Scientist: The surface this nanobody covers is mostly helical and rich in acidic side chains, with leucines and valines among them. It belongs to a bacterial Immunity protein 63 domain-containing protein.

The target sequence is: MARKIDAPIEFLPAIGRSPYDAEPHVEIRNGELFYVVVERGKEIRRDKAVDLDDLLYLIFKTITFDMACRYLIRLGTDSTDQRSIIFSKQEELLGILNEEWKLLVQVEHAEV

The starting nanobody, numbered sequentially along its chain, is: EVQLVESGGGLVQAGGSLRLSCVASGIKFSDARAAWYRQPPGNERDWVATIRILTTNYADSVKGRFTVSRDNAKNTLYLQMNSLEPEDTATYYCWDQNRDIWGQGTLVTVSS

Structure prediction before any mutation:
Amino acid sequence: MARKIDAPIEFLPAIGRSPYDAEPHVEIRNGELFYVVVERGKEIRRDKAVDLDDLLYLIFKTITFDMACRYLIRLGTDSTDQRSIIFSKQEELLGILNEEWKLLVQVEHAEV
Amino acid sequence: EVQLVESGGGLVQAGGSLRLSCVASGIKFSDARAAWYRQPPGNERDWVATIRILTTNYADSVKGRFTVSRDNAKNTLYLQMNSLEPEDTATYYCWDQNRDIWGQGTLVTVSS
Repeated sequence: MARKIDAPIEFLPAIGRSPYDAEPHVEIRNGELFYVVVERGKEIRRDKAVDLDDLLYLIFKTITFDMACRYLIRLGTDSTDQRSIIFSKQEELLGILNEEWKLLVQVEHAEV
Repeated sequence: EVQLVESGGGLVQAGGSLRLSCVASGIKFSDARAAWYRQPPGNERDWVATIRILTTNYADSVKGRFTVSRDNAKNTLYLQMNSLEPEDTATYYCWDQNRDIWGQGTLVTVSS
């Protein structure tokens, strides 16, 4: 998955709790899957995934957003359309991995 | 405010059928990641089915008997339950997974 889009290894979530509290991580509890975001030692979000595909969507949605932000910075554009550039790039990257993931994130972008 | 309201539950004989409805208000339900869960009496909530944009998926215990669908014009998610068994007795909940919003539930009782 990550190699298909050249995702940096530092974007991959840790298994279990993050030692430095600013990174997303994955928890597995008795067959239940969670994508957990911790900031400054405080859990701010916990997303339950119904299966592995759903967990991978949550993981790669975050990875591809960060990659899209880096893509925007590399472009060096002064465009006021920065959100659109980020969203379009994220959709492209997710679409390389999974067509349904692209469609799912497009729904979320339309609601922003 | 977004609200989900389930309906269609009731008492049914084993081998019978019911169709549950989940009506969303305050949002369009049509593109959300959505699911059905159920909570048998005295037990934890169990996953039943998911519906996405391109795919649907079911718990092994209900495959071939239950069908999830939606009607975008009515902003409604459905669960068609056929060949009901007493172990299907539970309170059934719909879940808007993207917004993490649950309905209040509708009780299904299957008598032997």

Colleague: The structures are computed, and so is every verdict on whether a mutation strengthens, weakens or maintains binding. Each mutant is built on and compared with the working design, the best one so far.

Scientist: What does R99Y do in CDR3?

Colleague: Predicted affinity is much lower. The arginine forms a salt bridge with target E111, which neutral tyrosine cannot replace. The mutant has no reliable pose, so blaming the lost charge is an inference.

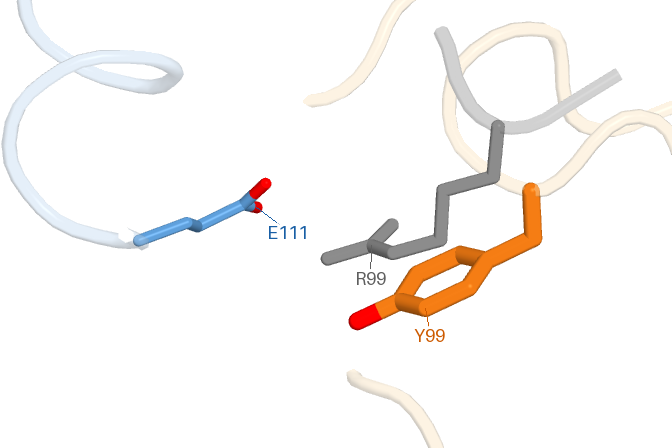
R99Y beside target E111, with the old side chain gray, the new one orange and target residues blue. Here and below, any dashes link polar atoms that lie close in one sampled model; the text counts only contacts that most of the models share.

Scientist: And D31F, in CDR1?

Colleague: It is expected to be a stronger binder and becomes the working design. The aspartate rests against target V107, while the phenylalanine makes no lasting contact. Nearby, binder K28 and S30 reach target E111. Removing a negative charge near an acidic surface may help, but the contacts don't settle the cause.

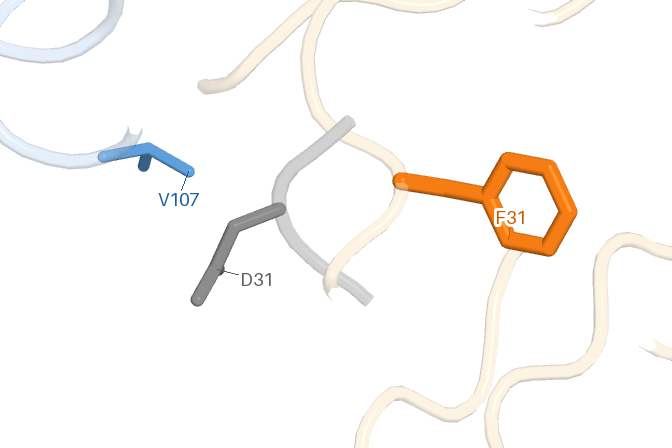
D31F with target V107.

Scientist: How about R52S, in CDR2?

Colleague: Predicted affinity falls sharply, and no pose is trustworthy. The arginine pairs with target D54 and lies against E100 and L104. Serine has neither its charge nor its reach.

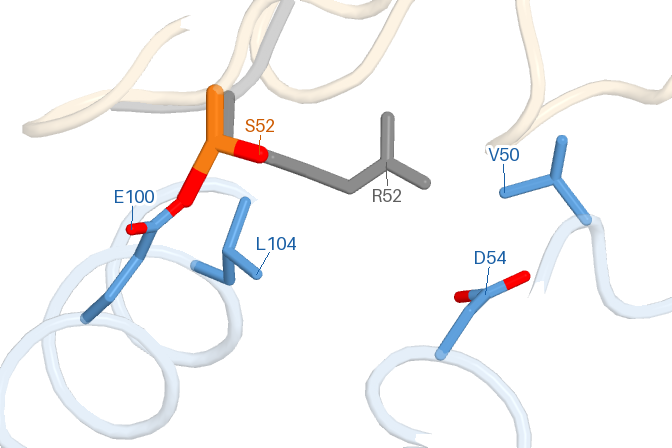
R52S with target V50, D54, E100 and L104.

Scientist: What comes of F29N, in CDR1?

Colleague: Predicted affinity is higher, so the working design now carries D31F+F29N. Phenylalanine grazes target E111, and asparagine only brushes V107 and E111. Binder Y37 gains contact with target V50, while binder K28 and S30 let go of E111. These shifts offer no clear explanation.

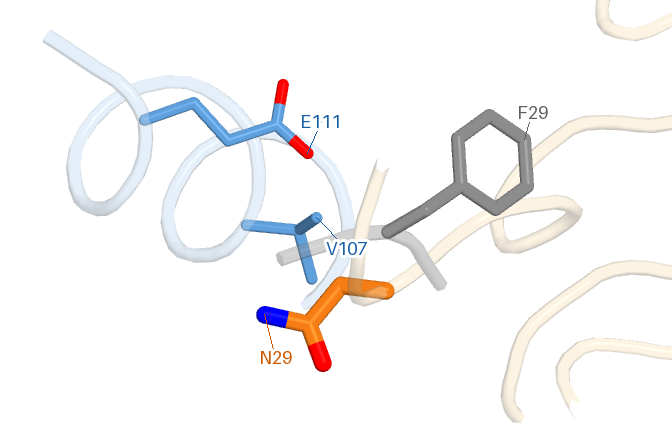
F29N with target V107 and E111, the old binder overlaid on the new pose.

Scientist: What about Q97S, in CDR3?

Colleague: That mutant is expected to be a much weaker binder. Glutamine hydrogen-bonds to target D54, whereas the shorter serine holds no steady contact. Binder R52 also gains a salt bridge to target D53 and leaves L104. In this setting, nothing seems to make up for the lost contacts.

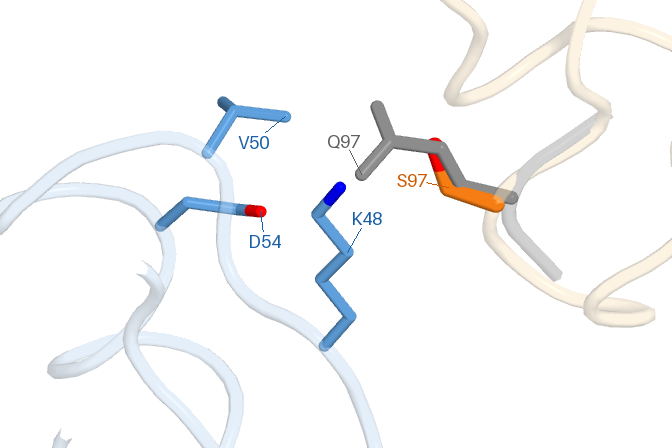
Q97S with target K48, V50 and D54.

Scientist: And D100N, in the same loop?

Colleague: Predicted affinity is essentially unchanged, and the working design stays. Neither side chain engages the target consistently, so removing this charge alone seems to matter little.

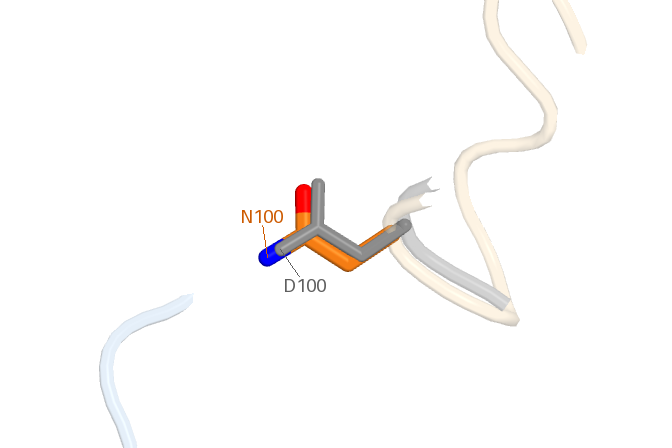
D100N, with no target residue near enough to draw.

Scientist: How does W95R fare, at the start of CDR3?

Colleague: Its predicted affinity is far lower. Tryptophan lies against target K48 and V50, while arginine only hydrogen-bonds to the K48 backbone. Binder Y37 loses V50 too. A broad ring probably suits this nonpolar spot better than a positive charge beside a lysine.

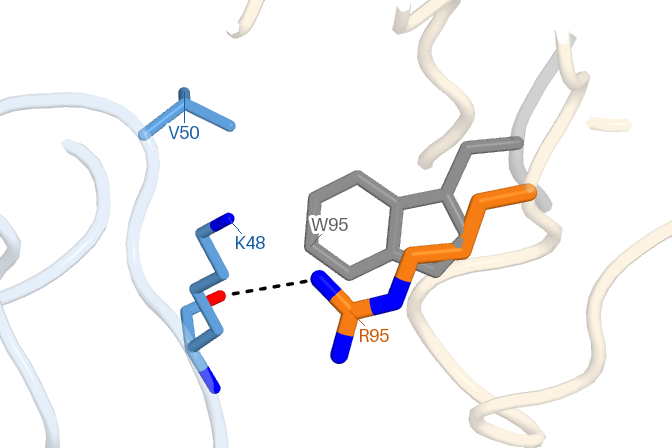
W95R with target K48 and V50.

Scientist: What happens with L54P, in CDR2?

Colleague: It is expected to be a weaker binder. Leucine contacts target E99, E100 and L103, and its backbone hydrogen-bonds to E100. Proline still touches E100 and L103 but has no backbone NH to donate, which likely explains the loss. Binder R52 also slips off target E100 and L104.

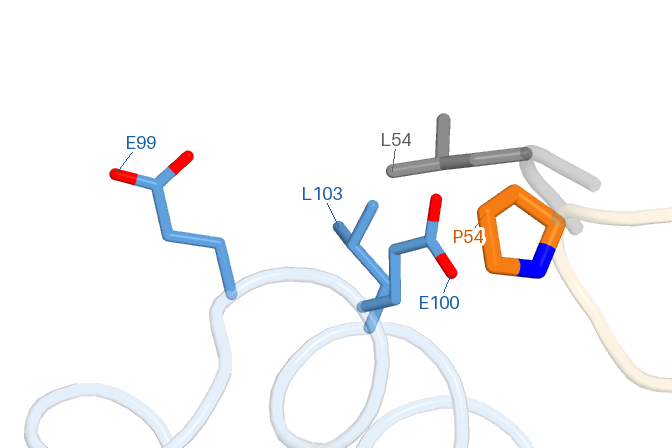
L54P with target E99, E100 and L103.

Scientist: And R52G?

Colleague: Predicted affinity drops steeply. The salt bridge to target D54 and the packing against L104 vanish, and glycine scarcely reaches E100. Binder T55 also loses its hydrogen bonds to target E100, suggesting that the arginine helps seat the whole loop.

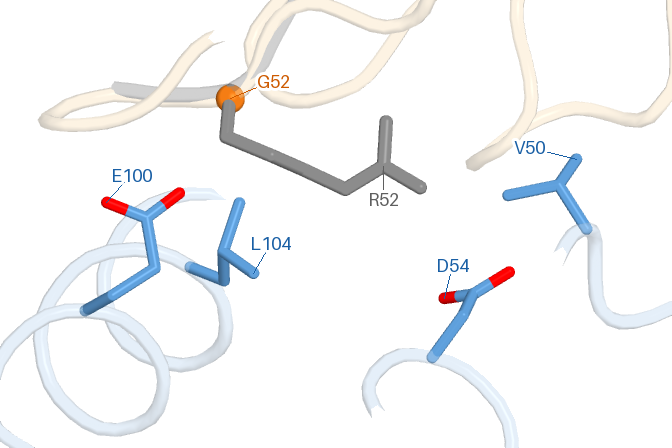
R52G with target V50, D54, E100 and L104.

Scientist: What about R52M?

Colleague: This one is expected to be a weaker binder, though less drastically than with serine or glycine. Methionine keeps the packing against target E100 and L104 but cannot pair with D54. Together, these variants suggest that length and positive charge both contribute.

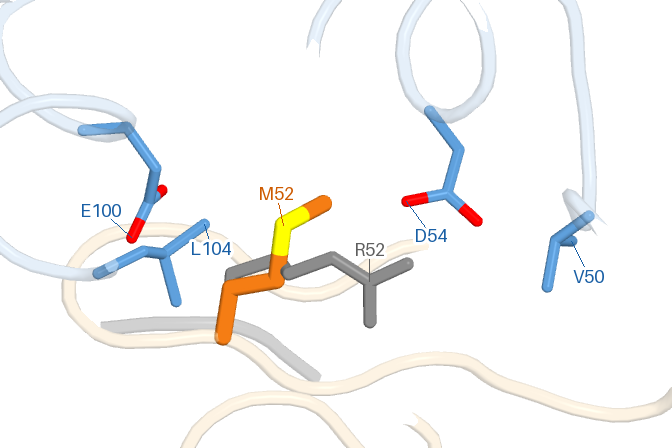
R52M with target V50, D54, E100 and L104.

Scientist: What does A32S+T50Y do, across CDR1 and CDR2?

Colleague: Predicted affinity is lower. Serine touches target V107 as alanine does, and tyrosine keeps threonine's contact with target V50 while adding a hydrogen bond to D54. However, binder Y37, R52 and N98 lose their packing against target V50, L104 and E108, respectively. An added hydrogen bond is no guarantee of a gain, and neither mutation can be singled out.

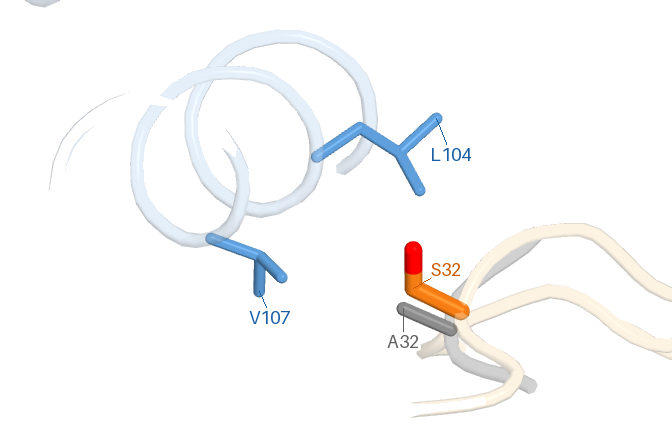
The A32S mutation of the pair, with target L104 and V107.

Scientist: And L54I?

Colleague: Predicted affinity holds about level, so the working design is kept. Isoleucine loses target E99 but retains the packing on E100 and L103 and the backbone hydrogen bond to E100. Set beside proline, that suggests the backbone bond matters more than the side chain's exact shape.

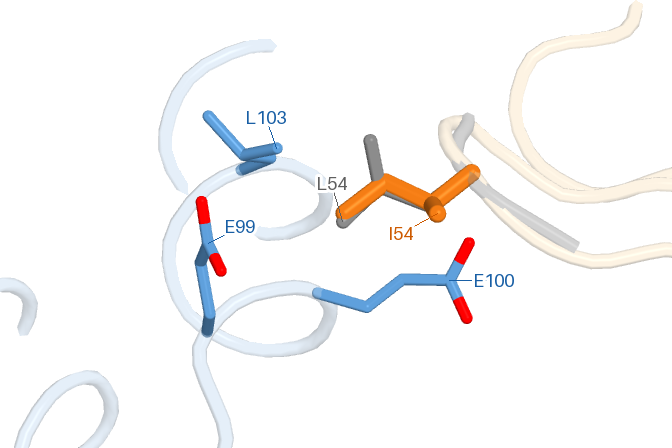
L54I with target E99, E100 and L103.

Scientist: How about R33L+I53F, in CDR1 and CDR2?

Colleague: The pair is expected to be a far weaker binder, with no dependable pose. Binder R33 pairs with target D54 and leans on Y57, while binder I53 sits against target L103 and L104 and bonds to E100 through its backbone. Leucine removes a charge and phenylalanine adds bulk, and either could be responsible.

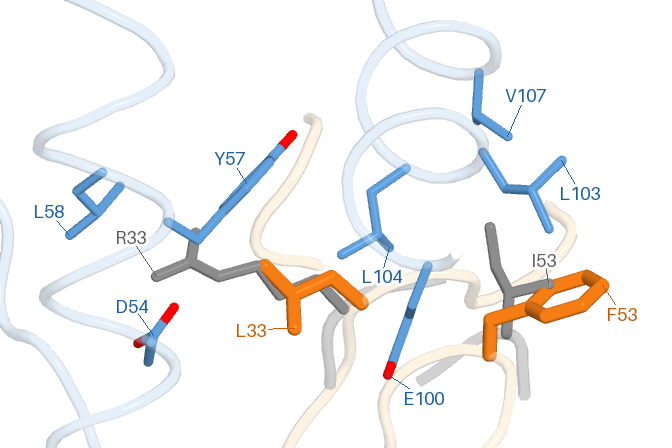
R33L+I53F with target D54, Y57, L58, E100, L103, L104 and V107.

Scientist: What does R33K give?

Colleague: Much lower predicted affinity, again without a convincing pose. Lysine keeps the charge, so the contacts with target D54 and Y57 may depend on arginine's longer reach and flat guanidinium group.

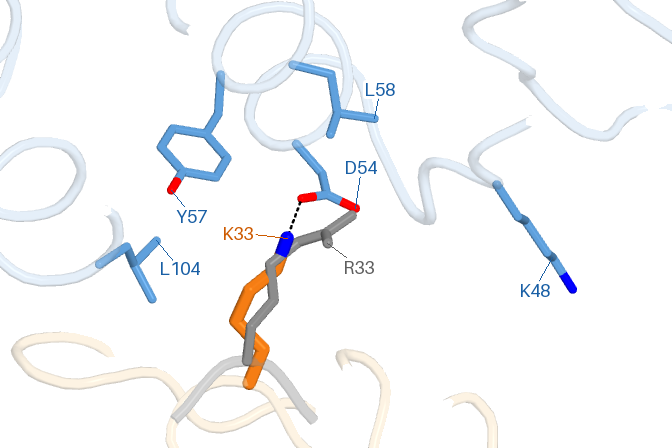
R33K with target K48, D54, Y57, L58 and L104.

Scientist: And R33G?

Colleague: It too is expected to be a much weaker binder, and its placement is uncertain. Glycine leaves no side chain to pair with target D54 or cover Y57.

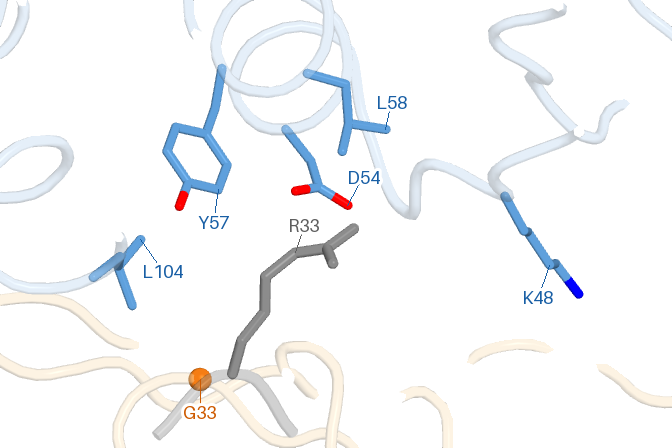
R33G with target K48, D54, Y57, L58 and L104.

Scientist: What about N98K, in CDR3?

Colleague: Predicted affinity is far lower. Lysine keeps asparagine's contact with target E108 and adds a salt bridge to E111, and binder R33 and R52 gain salt bridges too. Yet binder A32, R33 and Y37 lose their packing against target V107, Y57 and V50, respectively. The new charge pairs may come at the cost of a close fit.

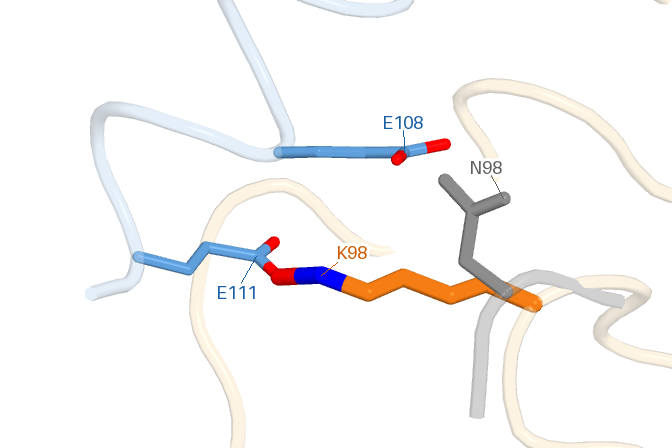
N98K with target E108 and E111.

Scientist: How does Q97S+D100Q turn out?

Colleague: It is expected to be a stronger binder, and both mutations join the working design. Binder S97 gives up the hydrogen bond to target D54 and only skims V50 and D54. But binder Q100, unlike the aspartate, lies against target D47 and K48 and hydrogen-bonds to the K48 backbone. Binder Y37 also bonds to K48, while binder R52 loses its salt bridge with target D54.

Since Q97S alone lowers predicted affinity and D100N is neutral, glutamine's extra reach at binder position 100 plausibly matters. D100Q never appears alone, though, so the gain belongs to the pair.

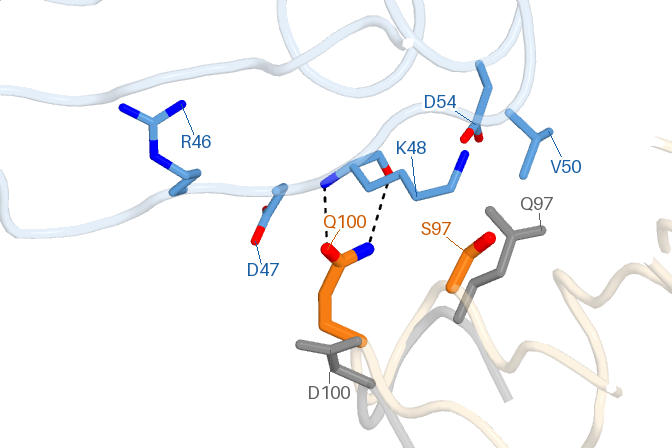
Q97S+D100Q with target R46, D47, K48, V50 and D54.

Scientist: What does R33K do on this background?

Colleague: Predicted affinity is lower, though by less than before. The arginine now pairs with target D54 and E108 and rests on Y57 and L104, despite the like charge of target K61 nearby. Lysine keeps D54 and L104 but loses E108 and Y57, again suggesting that charge alone is not enough.

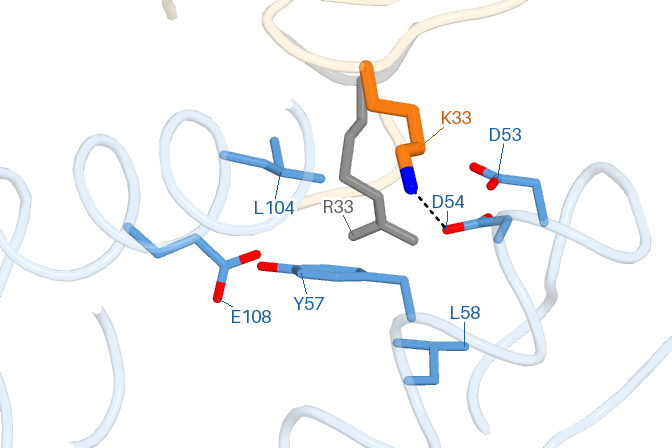
R33K with target D53, D54, Y57, L58, L104 and E108.

Scientist: And N98R?

Colleague: It is expected to be a weaker binder. Arginine keeps the contact with target E108, adds a hydrogen bond to its backbone and pairs with E111. As with lysine, binder A32 comes off target V107, so a long, positive side chain here may disturb the neighboring fit.

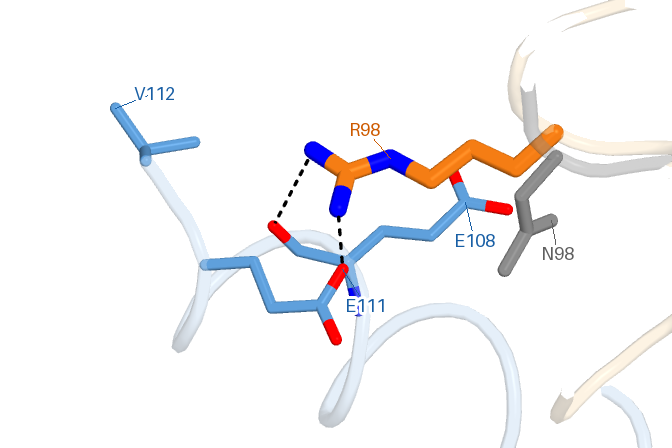
N98R with target E108, E111 and V112.

Scientist: Which design comes out best overall?

Colleague: The one carrying F29N+D31F+Q97S+D100Q. Its predicted affinity is far higher than that of the starting nanobody, and its interface is modelled with confidence.

Its sequence is: EVQLVESGGGLVQAGGSLRLSCVASGIKNSFARAAWYRQPPGNERDWVATIRILTTNYADSVKGRFTVSRDNAKNTLYLQMNSLEPEDTATYYCWDSNRQIWGQGTLVTVSS

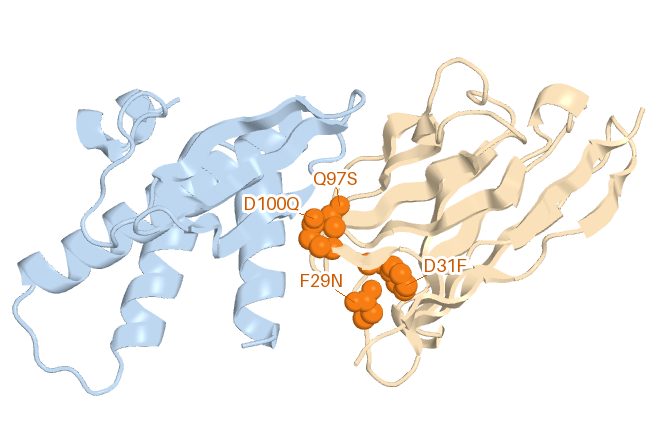
The final complex, with the target pale blue, the binder pale orange and the side chains that differ from the start as orange spheres.

Scientist: So what does this target want from a binder?

Colleague: The predictions favor arginines at binder positions 33 and 52, facing the acidic patch. In the final model, R33 pairs with target D54 and E108, and R52 with target D51 and D53. Binder residues 53 to 55 hold target E100 through backbone hydrogen bonds, with isoleucine at 53 and leucine or isoleucine at 54 covering nearby target leucines. Binder Y37, W95 and W102 gather around target K48, joined by glutamine at binder position 100, which is favored together with serine at 97. Asparagine at 29 and phenylalanine at 31 are preferred in CDR1, for unclear reasons.

The predictions argue against replacing either of those arginines, even with lysine at 33. They also disfavor proline at binder position 54, arginine at 95, serine at 97 on its own, and tyrosine at 99, although R99's salt bridge is not among the final contacts. Lysine and arginine at 98 fare poorly too: even on this acidic surface, extra positive charge is disfavored where it comes with lost packing.